The surface that this nanobody came to cover on the sporulation phosphorelay system protein KapB spanned a helical stretch, the loop leading into it and parts of the neighboring strands. All structures were predicted, and each outcome was computed from the modelled interface rather than measured.

The target sequence: MHVEFIQAKYKTGVYIGELLEKRESEQKGLMKVLAVVKHPTQGDLHQPKQSDVAYFHQRKALAEFEKTWVPLATVTLYKGEVPSYKDSLKTAWQEKYDQLSTKQTPFAQLSIQHLKELRTEYGI

The starting nanobody: QLQLVESGGGLVQAGGSMRLSCAASRNITLYSLGWHRQAPGKQRELVAKISGTSTDYADSVKGRFTISRDNTKNTVYLQMNSLKVEDTAVYYCAAQFLNSSLPYWGQGTQVTVSS

Predicted structure:
């Protein structure tokens, strides 16, 4: 079986998925999400790592089997076992939480608040 | 923080065997796990790595060392057989989540092989 899995970035999150379609003219690929590698960074995409912005956005990881367009530049071949979505989400969430927990900045504190709310929403 | 604690090191005669253990503070199922070693005056080197069911070994230890893990106990092991004096080093456990940029490291355990 030649099912090829990819790793790709969507905004600040990183995912494992299936590449369903490529549009070379637009330099994007359609990815079906299978696992979370890196949980999205919280806050404003235009003012990253800042807490005193007009809107500090809560950013959910893409859902299991969600199809989204990702930049082909971020796509690499993934060789390995694909973990269950739920386990990968829990671990990716924990990794982000741990990274922020070593910091004492207002951005880190707000990000942790949002991550805790997301943990409840994800049921993990 | 994921914390890793090695145990099982000590003094052993050449030709002997030893098993190292590394206990993790939380579930390691999705982690790539490895053992590294550092001899005095040398750079730290990869000894063995396990990712899922795939294993990889340094040439100097192939056929003598075996990495394994028990995900229900959050523990990774290194079985070392036919030990040689040149295996003397501090052995470190490492864990990395999928393709994240930096691994977590244990504090190390000394292995000394005497002739």
């Amino acid at each position: 079986m030649h099912v090829e899995f990819i790793q790709a970035k969507y905004k600040t999150g990183v995912y494992i998925g299936e590449l369903l379609e490529k549009r070379e003219s637009e330099q994007k690929g359609l990815m079906k999400v299978l696992a979370v590698v890196k949980h999205p960074t919280q806050g404003d995409l235009h003012q990253p790592k800042q807490s005193d912005v007009a809107y500090f956005h809560q950013r959910k990881a893409l859902a299991e089997f969600e199809k989204t367009w990702v930049p082909l530049a971020t796509v690499t071949l993934y060789k390995g076992e694909v973990p269950s979505y739920k386990d990968s989400l829990k671990t990716a969430w924990q990794e982000k939480y741990d990274q922020l927990s070593t910091k004492q900045t207002p951005f880190a504190q707000l990000s942790i608040q949002h991550l805790k709310e997301l943990r409840t929403e994800y049921g993990i | 923080q994921l914390q890793l604690v090695e145990s099982g090191g000590g003094l052993v005669q050449a030709g002997g065997s030893m098993r190292l253990s590394c206990a993790a503070s939380r579930n390691i199922t999705l982690y790539s796990l490895g053992w590294h070693r550092q001899a005095p005056g040398k750079q730290r080197e990869l000894v063995a790595k396990i990712s899922g069911t795939s294993t990889d070994y340094a040439d100097s230890v192939k056929g003598r060392f075996t990495i394994s893990r028990d995900n229900t106990k959050n523990t990774v092991y290194l079985q070392m057989n036919s030990l040689k004096v040149e295996d003397t080093a501090v052995y470190y456990c490492a864990a990395q989540f999928l393709n994240s940029s930096l691994p977590y490291w244990g504090q190390g355990t000394q292995v000394t092989v005497s002739s």

Numbering ran sequentially along each chain, not by an antibody scheme. Each design was built on the best one so far, the current lead, and compared with it.

The first design made the change N99A in CDR3, the nanobody's third binding loop. The starting nanobody could not be placed reliably on KapB, so its Asn99 had no known partners. The design scored below the start. Its placement was just as uncertain, leaving no contacts to explain the loss.

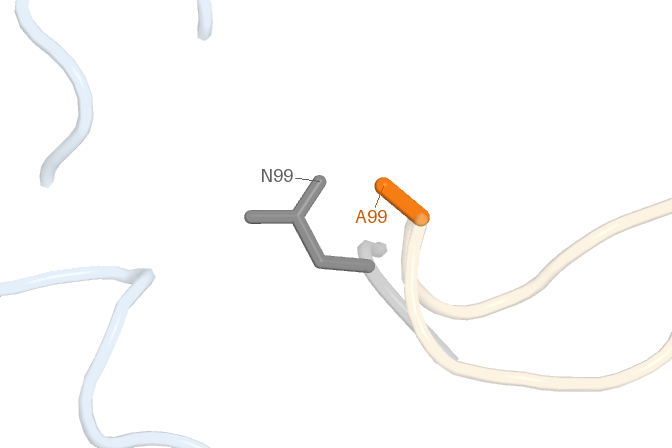
N99A, with no target residue near enough to draw; close-ups show the old side chain in gray, the new one in orange and target residues in blue. Only one of the repeated predictions is pictured each time, with dashes for its possible hydrogen bonds; some don't hold up in repeat predictions, and the text doesn't count them.

F97K replaced another CDR3 residue without known partners, Phe97, with a flexible, positively charged lysine. It scored below the start. Again no dependable pose emerged, and the reason stayed open.

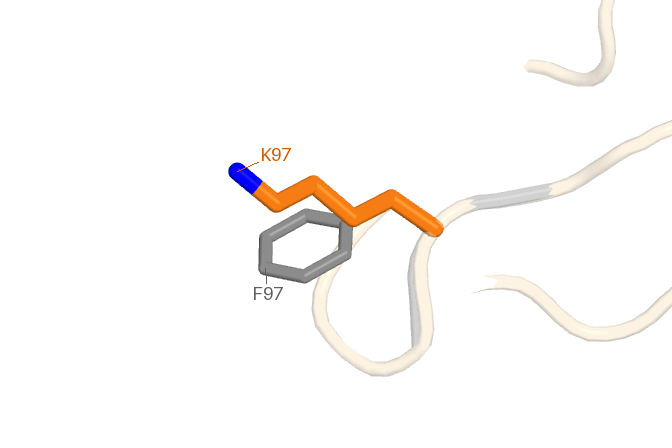
F97K, with no target residue close enough to be shown.

F97Y kept the ring of that same phenylalanine and added a hydroxyl. This design scored far above the start and became the current lead. The nanobody now had a defined pose, in which its Tyr97 hydrogen-bonded to the backbone of target Val37 and lay against Thr91 and Glu95 on the target's helix. The hydroxyl probably fixed the ring in place, letting one side chain join strand and helix.

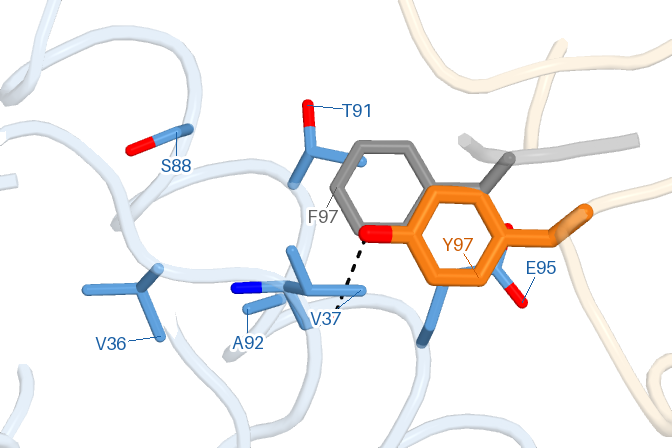
F97Y among target Val36, Val37, Ser88, Thr91, Ala92 and Glu95.

Y97D and S100F came together in CDR3, replacing the tyrosine bonded to target Val37 and a serine that only grazed target Gln99. The pair scored far below the current lead, and the pose became uncertain. Aspartate is short and has no ring, so losing the tyrosine's contacts was a plausible cause, although S100F may have contributed.

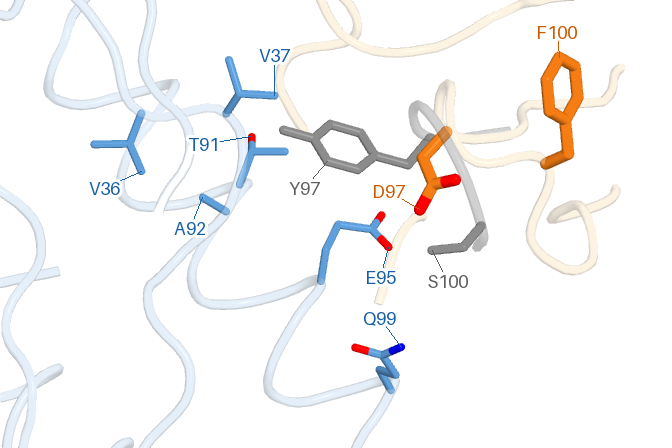
Y97D and S100F laid onto the earlier pose, near target Val37, Thr91, Glu95 and Gln99.

In CDR1, T29K altered a threonine that rested on the target's loop residues Glu81 and Pro83. The design scored about level with the current lead and was not kept. Lys29 formed a salt bridge with target Asp87, and the pose shifted. Binder Leu30 left target Val37 and gained Asp87 and Ser88, while binder Tyr97 gained a hydrogen bond to the backbone of target Val36. Binder Asn27 and Asn71 lost target Asp87 and Glu81, respectively. Gains and losses apparently cancelled.

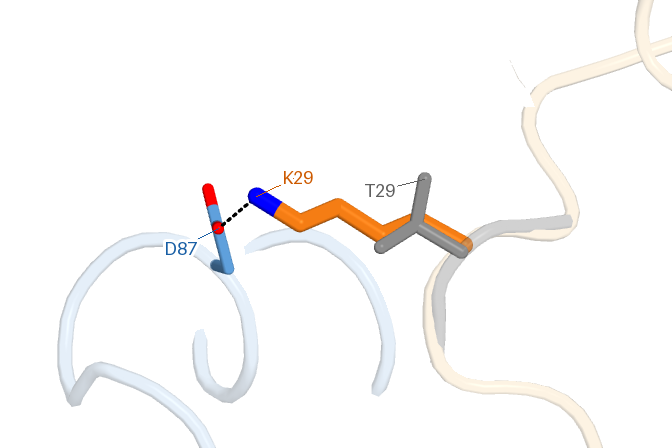
T29K beside target Asp87.

N27Q lengthened a CDR1 residue that lay against target Asp87, while Y97F removed the hydroxyl bonded to target Val37. Together they scored far below the current lead, with no trustworthy placement. This echoed the starting nanobody, which also had Phe97, but the effect of N27Q could not be separated out.

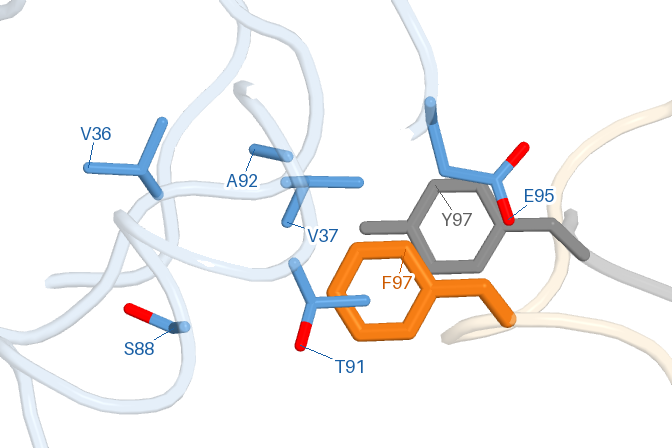
Y97F, with target Val36, Val37, Thr91 and Glu95.

N27H and Y97K changed the same two residues, the partners of target Asp87 and of Val37, Thr91 and Glu95. The result scored far below the current lead and could not be placed reliably. Lysine had already fared poorly alone at position 97, so it was probably a poor substitute for the ring, whatever the histidine did.

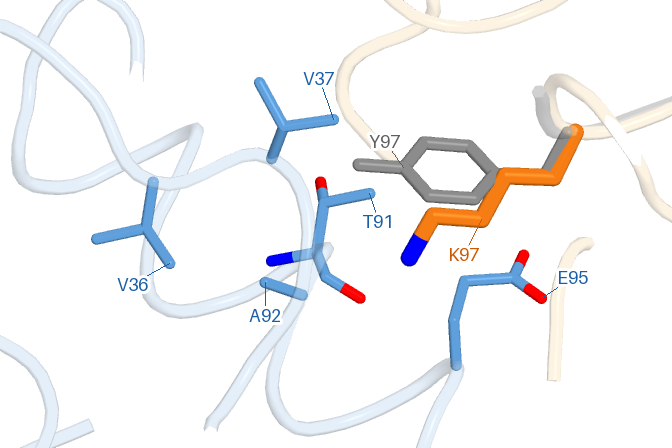
Y97K laid onto the earlier pose, near target Val37, Thr91 and Glu95.

L30Y replaced the CDR1 leucine that sat against target Val37 and Pro83. This single change scored far below the current lead and left no settled pose. Those target residues are nonpolar, and a larger, rigid ring with a polar tip may not have fitted where leucine did.

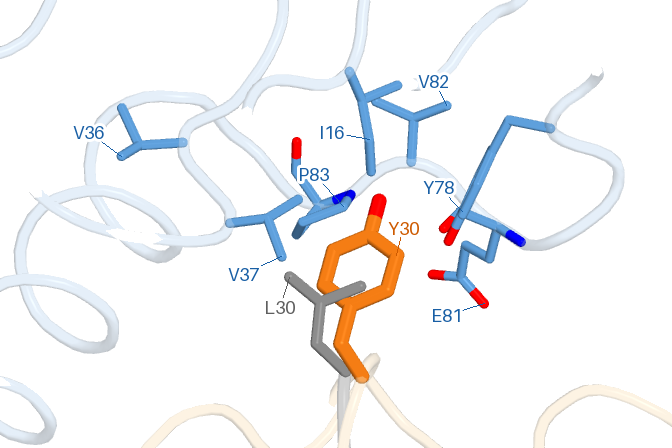
L30Y laid onto the earlier pose, among target Ile16, Val37, Tyr78 and Pro83.

The next design combined L98D and Y104F in CDR3. Leu98 had touched target Val37, and Tyr104 had hydrogen-bonded to target Glu95 and Asp98 while leaning on the former. It scored far below the current lead, and its placement was unreliable. Either change could have been responsible, since one put a charge beside a nonpolar valine and the other removed a hydrogen-bond donor from two carboxylates.

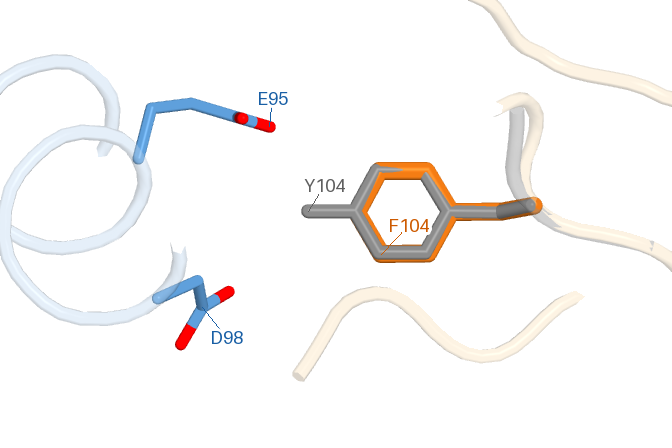
Y104F laid onto the earlier pose, beside target Glu95 and Asp98.

T29I exchanged the threonine on target Glu81 and Pro83 for a similarly branched but nonpolar residue. It scored about the same as the current lead, so Thr29 stayed. Ile29 touched the same two target residues, suggesting that the threonine's hydroxyl mattered little.

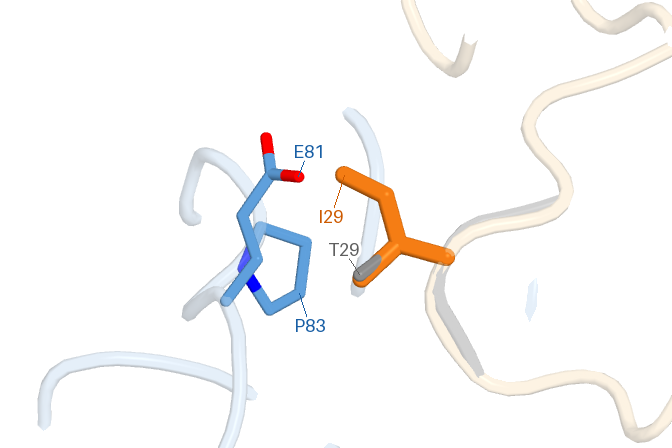
T29I next to target Glu81 and Pro83.

T29H was paired with Y97F, changing both the residue on the target's Glu81 and Pro83 and the one bonded to its Val37. The design scored below the current lead. In a shifted pose, His29 only brushed target Asp87, and Phe97 lay against target Val37, Thr91, Ala92 and Glu95 without the backbone hydrogen bond. Binder Leu30 traded target Val37 for Asp87, and binder Asn27 and Asn71 lost their contacts. A similar shift had cost nothing evident with T29K, which pointed toward the missing hydroxyl without proving it.

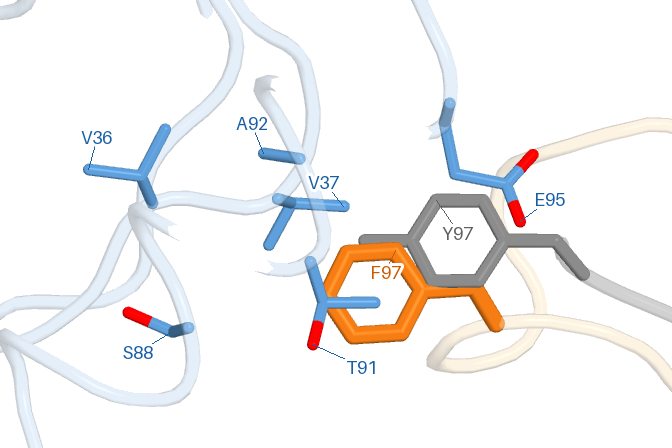
Y97F among target Val37, Thr91, Ala92 and Glu95.

R26A and Y104R took an arginine out of CDR1 and put one into CDR3. Arg26 had touched target Gln94 and formed a salt bridge with Glu95, while Tyr104 had hydrogen-bonded to target Glu95 and Asp98. Scoring above the current lead, this design took its place. Ala26 made no lasting contact, but Arg104 formed salt bridges with both acidic residues. Its positive charge likely suited that part of the helix, though neither change was tested alone.

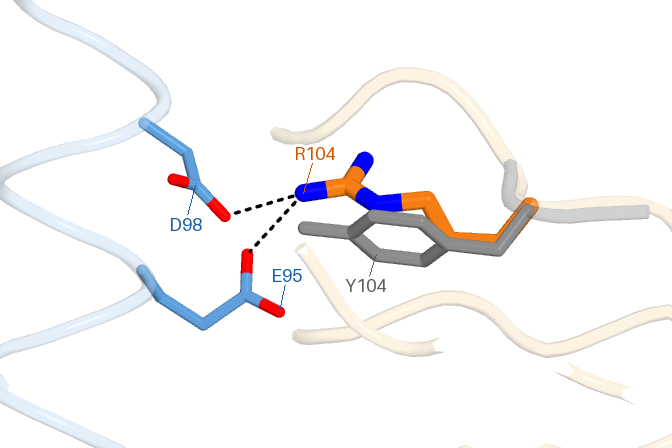
Y104R beside target Glu95 and Asp98.

L30H replaced the leucine on target Val37 and Pro83, and T53P replaced a CDR2 threonine with no consistent target contact. The design scored far below the current lead and lost its defined pose. A polar ring probably suited the leucine's nonpolar site badly, but proline could also have distorted CDR2.

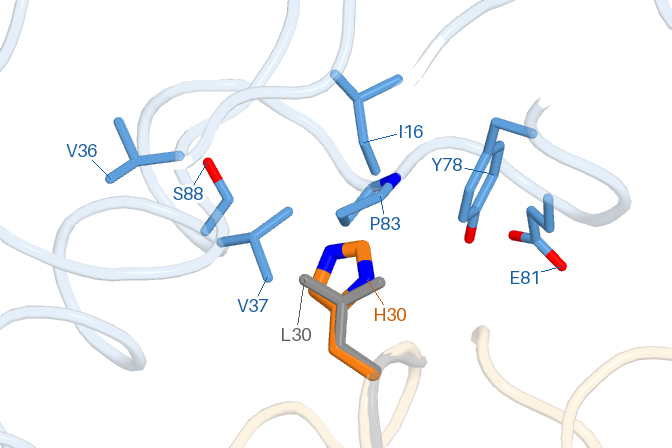
L30H laid onto the earlier pose, near target Ile16, Val37, Tyr78 and Pro83.

A26R restored arginine where alanine had lacked a steady partner, and L98I reshaped the leucine touching target Val37. The pair scored above the current lead, and both changes were carried forward. Arg26 lay against target Gln94, hydrogen-bonded to it and formed salt bridges with Glu95 and Asp98, whereas Ile98 only skimmed target Gln7, Val37 and Tyr78. A second arginine on the acidic helix seemed the likelier explanation, but a contribution from isoleucine could not be excluded.

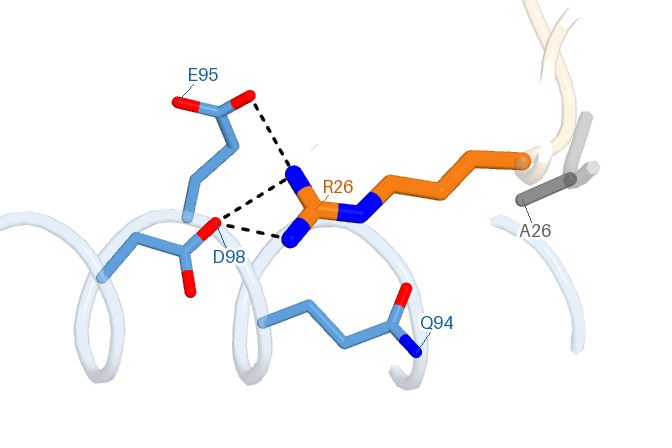
A26R with target Gln94, Glu95 and Asp98.

N99M put a nonpolar methionine in place of an asparagine that lightly touched target Gln7. It scored below the current lead. Met99 and binder Ile98 both settled against target Val37, while binder Tyr31 lost its packing against target Glu95. Added contact on the strand may have come at the helix's expense.

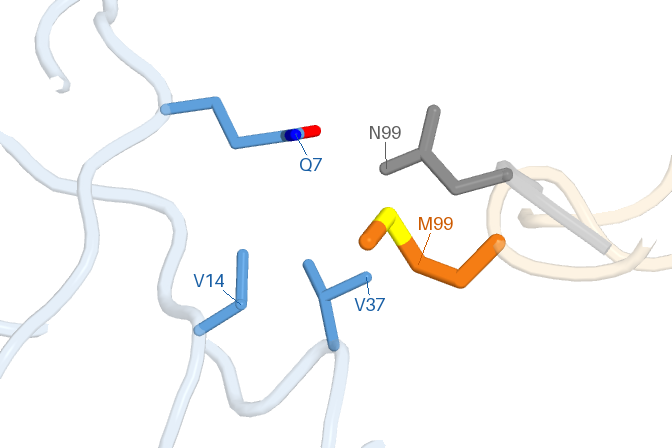
N99M near target Gln7, Val14 and Val37.

L30F gave the leucine's site on target Val37 and Pro83 a wholly nonpolar ring. The design scored below the current lead. Phe30 kept both contacts and also reached target Ile16 and Tyr78, but binder Thr29 lost target Glu81 and binder Tyr31 lost target Thr91. The ring probably displaced its CDR1 neighbors, a problem of shape that tyrosine and histidine may have shared.

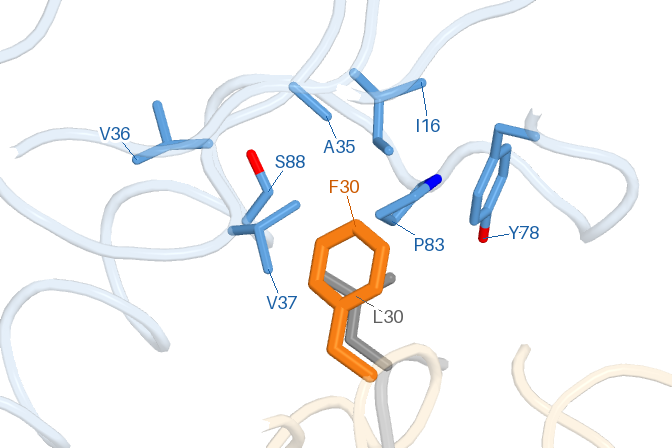
L30F among target Ile16, Val37, Tyr78 and Pro83.

N99M was then combined with R104Y, replacing the asparagine near target Gln7 and an arginine that, in the current lead, formed a salt bridge with target Glu95. This design scored below that lead. Met99 touched target Val14, Tyr104 rested on and hydrogen-bonded to target Glu95, and binder Gln1 lost its packing against target Asp98. Because N99M alone had already been unfavorable, the cost of giving up the salt bridge remained unclear.

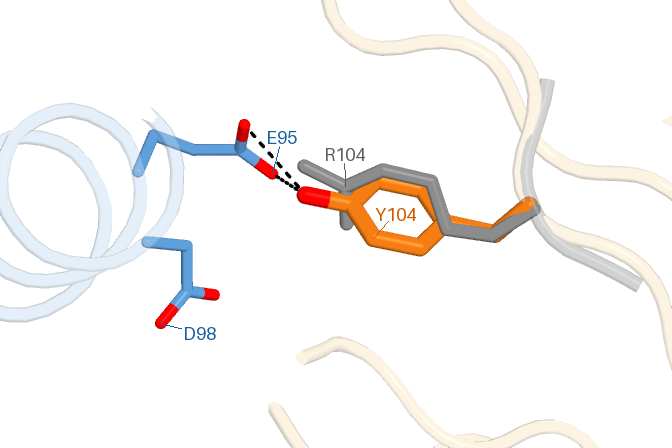
R104Y beside target Glu95 and Asp98.

P103I replaced a CDR3 proline that had no stable contact with KapB. The design scored above the current lead and succeeded it. Ile103 had no stable contact either, so the contacts did not explain the gain. Removing proline's backbone constraint may have helped the loop settle.

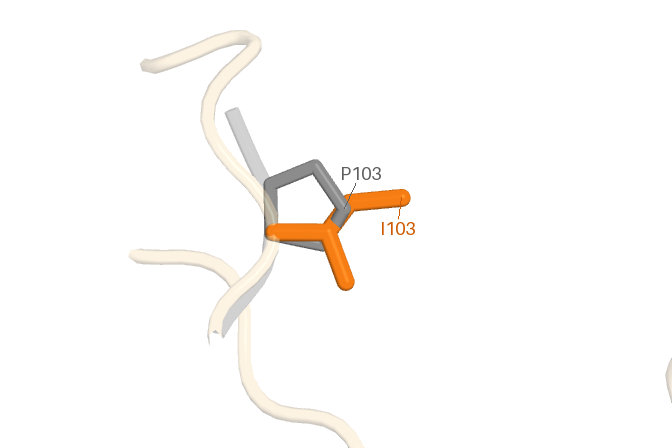
P103I, with no target residue within drawing distance.

That design was the best overall. Carrying F97Y, L98I, P103I and Y104R, it scored far above the start and had a confidently predicted interface.

Its sequence: QLQLVESGGGLVQAGGSMRLSCAASRNITLYSLGWHRQAPGKQRELVAKISGTSTDYADSVKGRFTISRDNTKNTVYLQMNSLKVEDTAVYYCAAQYINSSLIRWGQGTQVTVSS

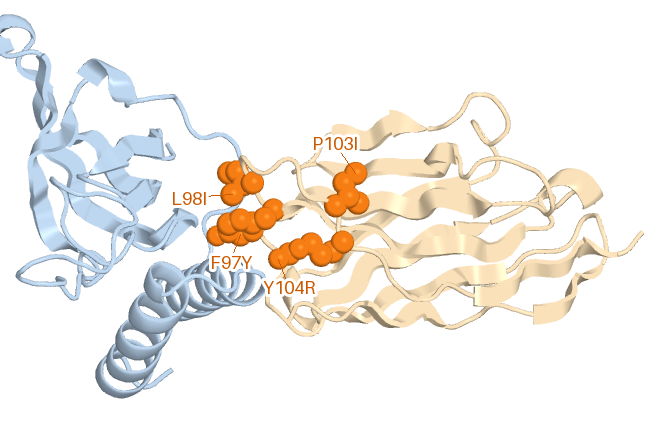
The whole final complex, with the target in pale blue, the binder in pale orange and the side chains that differ from the start as orange spheres.

The predictions favored a binder that joined KapB's strands to its helix. The clearest preference was for tyrosine at binder position 97, hydrogen-bonded to the backbone of target Val37 and lying against Val37, Thr91 and Glu95. The acidic target pair Glu95 and Asp98 appeared to suit positive charges and hydrogen-bond donors, supplied by binder Arg26 and Arg104 with support from Tyr31 and Gln1. At binder position 30, the models favored a nonpolar side chain of leucine's size against target Val37, Tyr78 and Pro83.

Around these, binder Asn99 and Asn71 hydrogen-bonded to target Gln7 and Glu81, respectively, and binder Asn27 rested on target Asp87. Binder position 29 tolerated threonine, isoleucine or lysine, and position 103 did better with isoleucine than proline. The predictions argued against replacing the binder's Tyr97, putting a ring at position 30 or using methionine at 99. Less certainly, since the two were only tested together, they also argued against aspartate at 98 and phenylalanine at 104.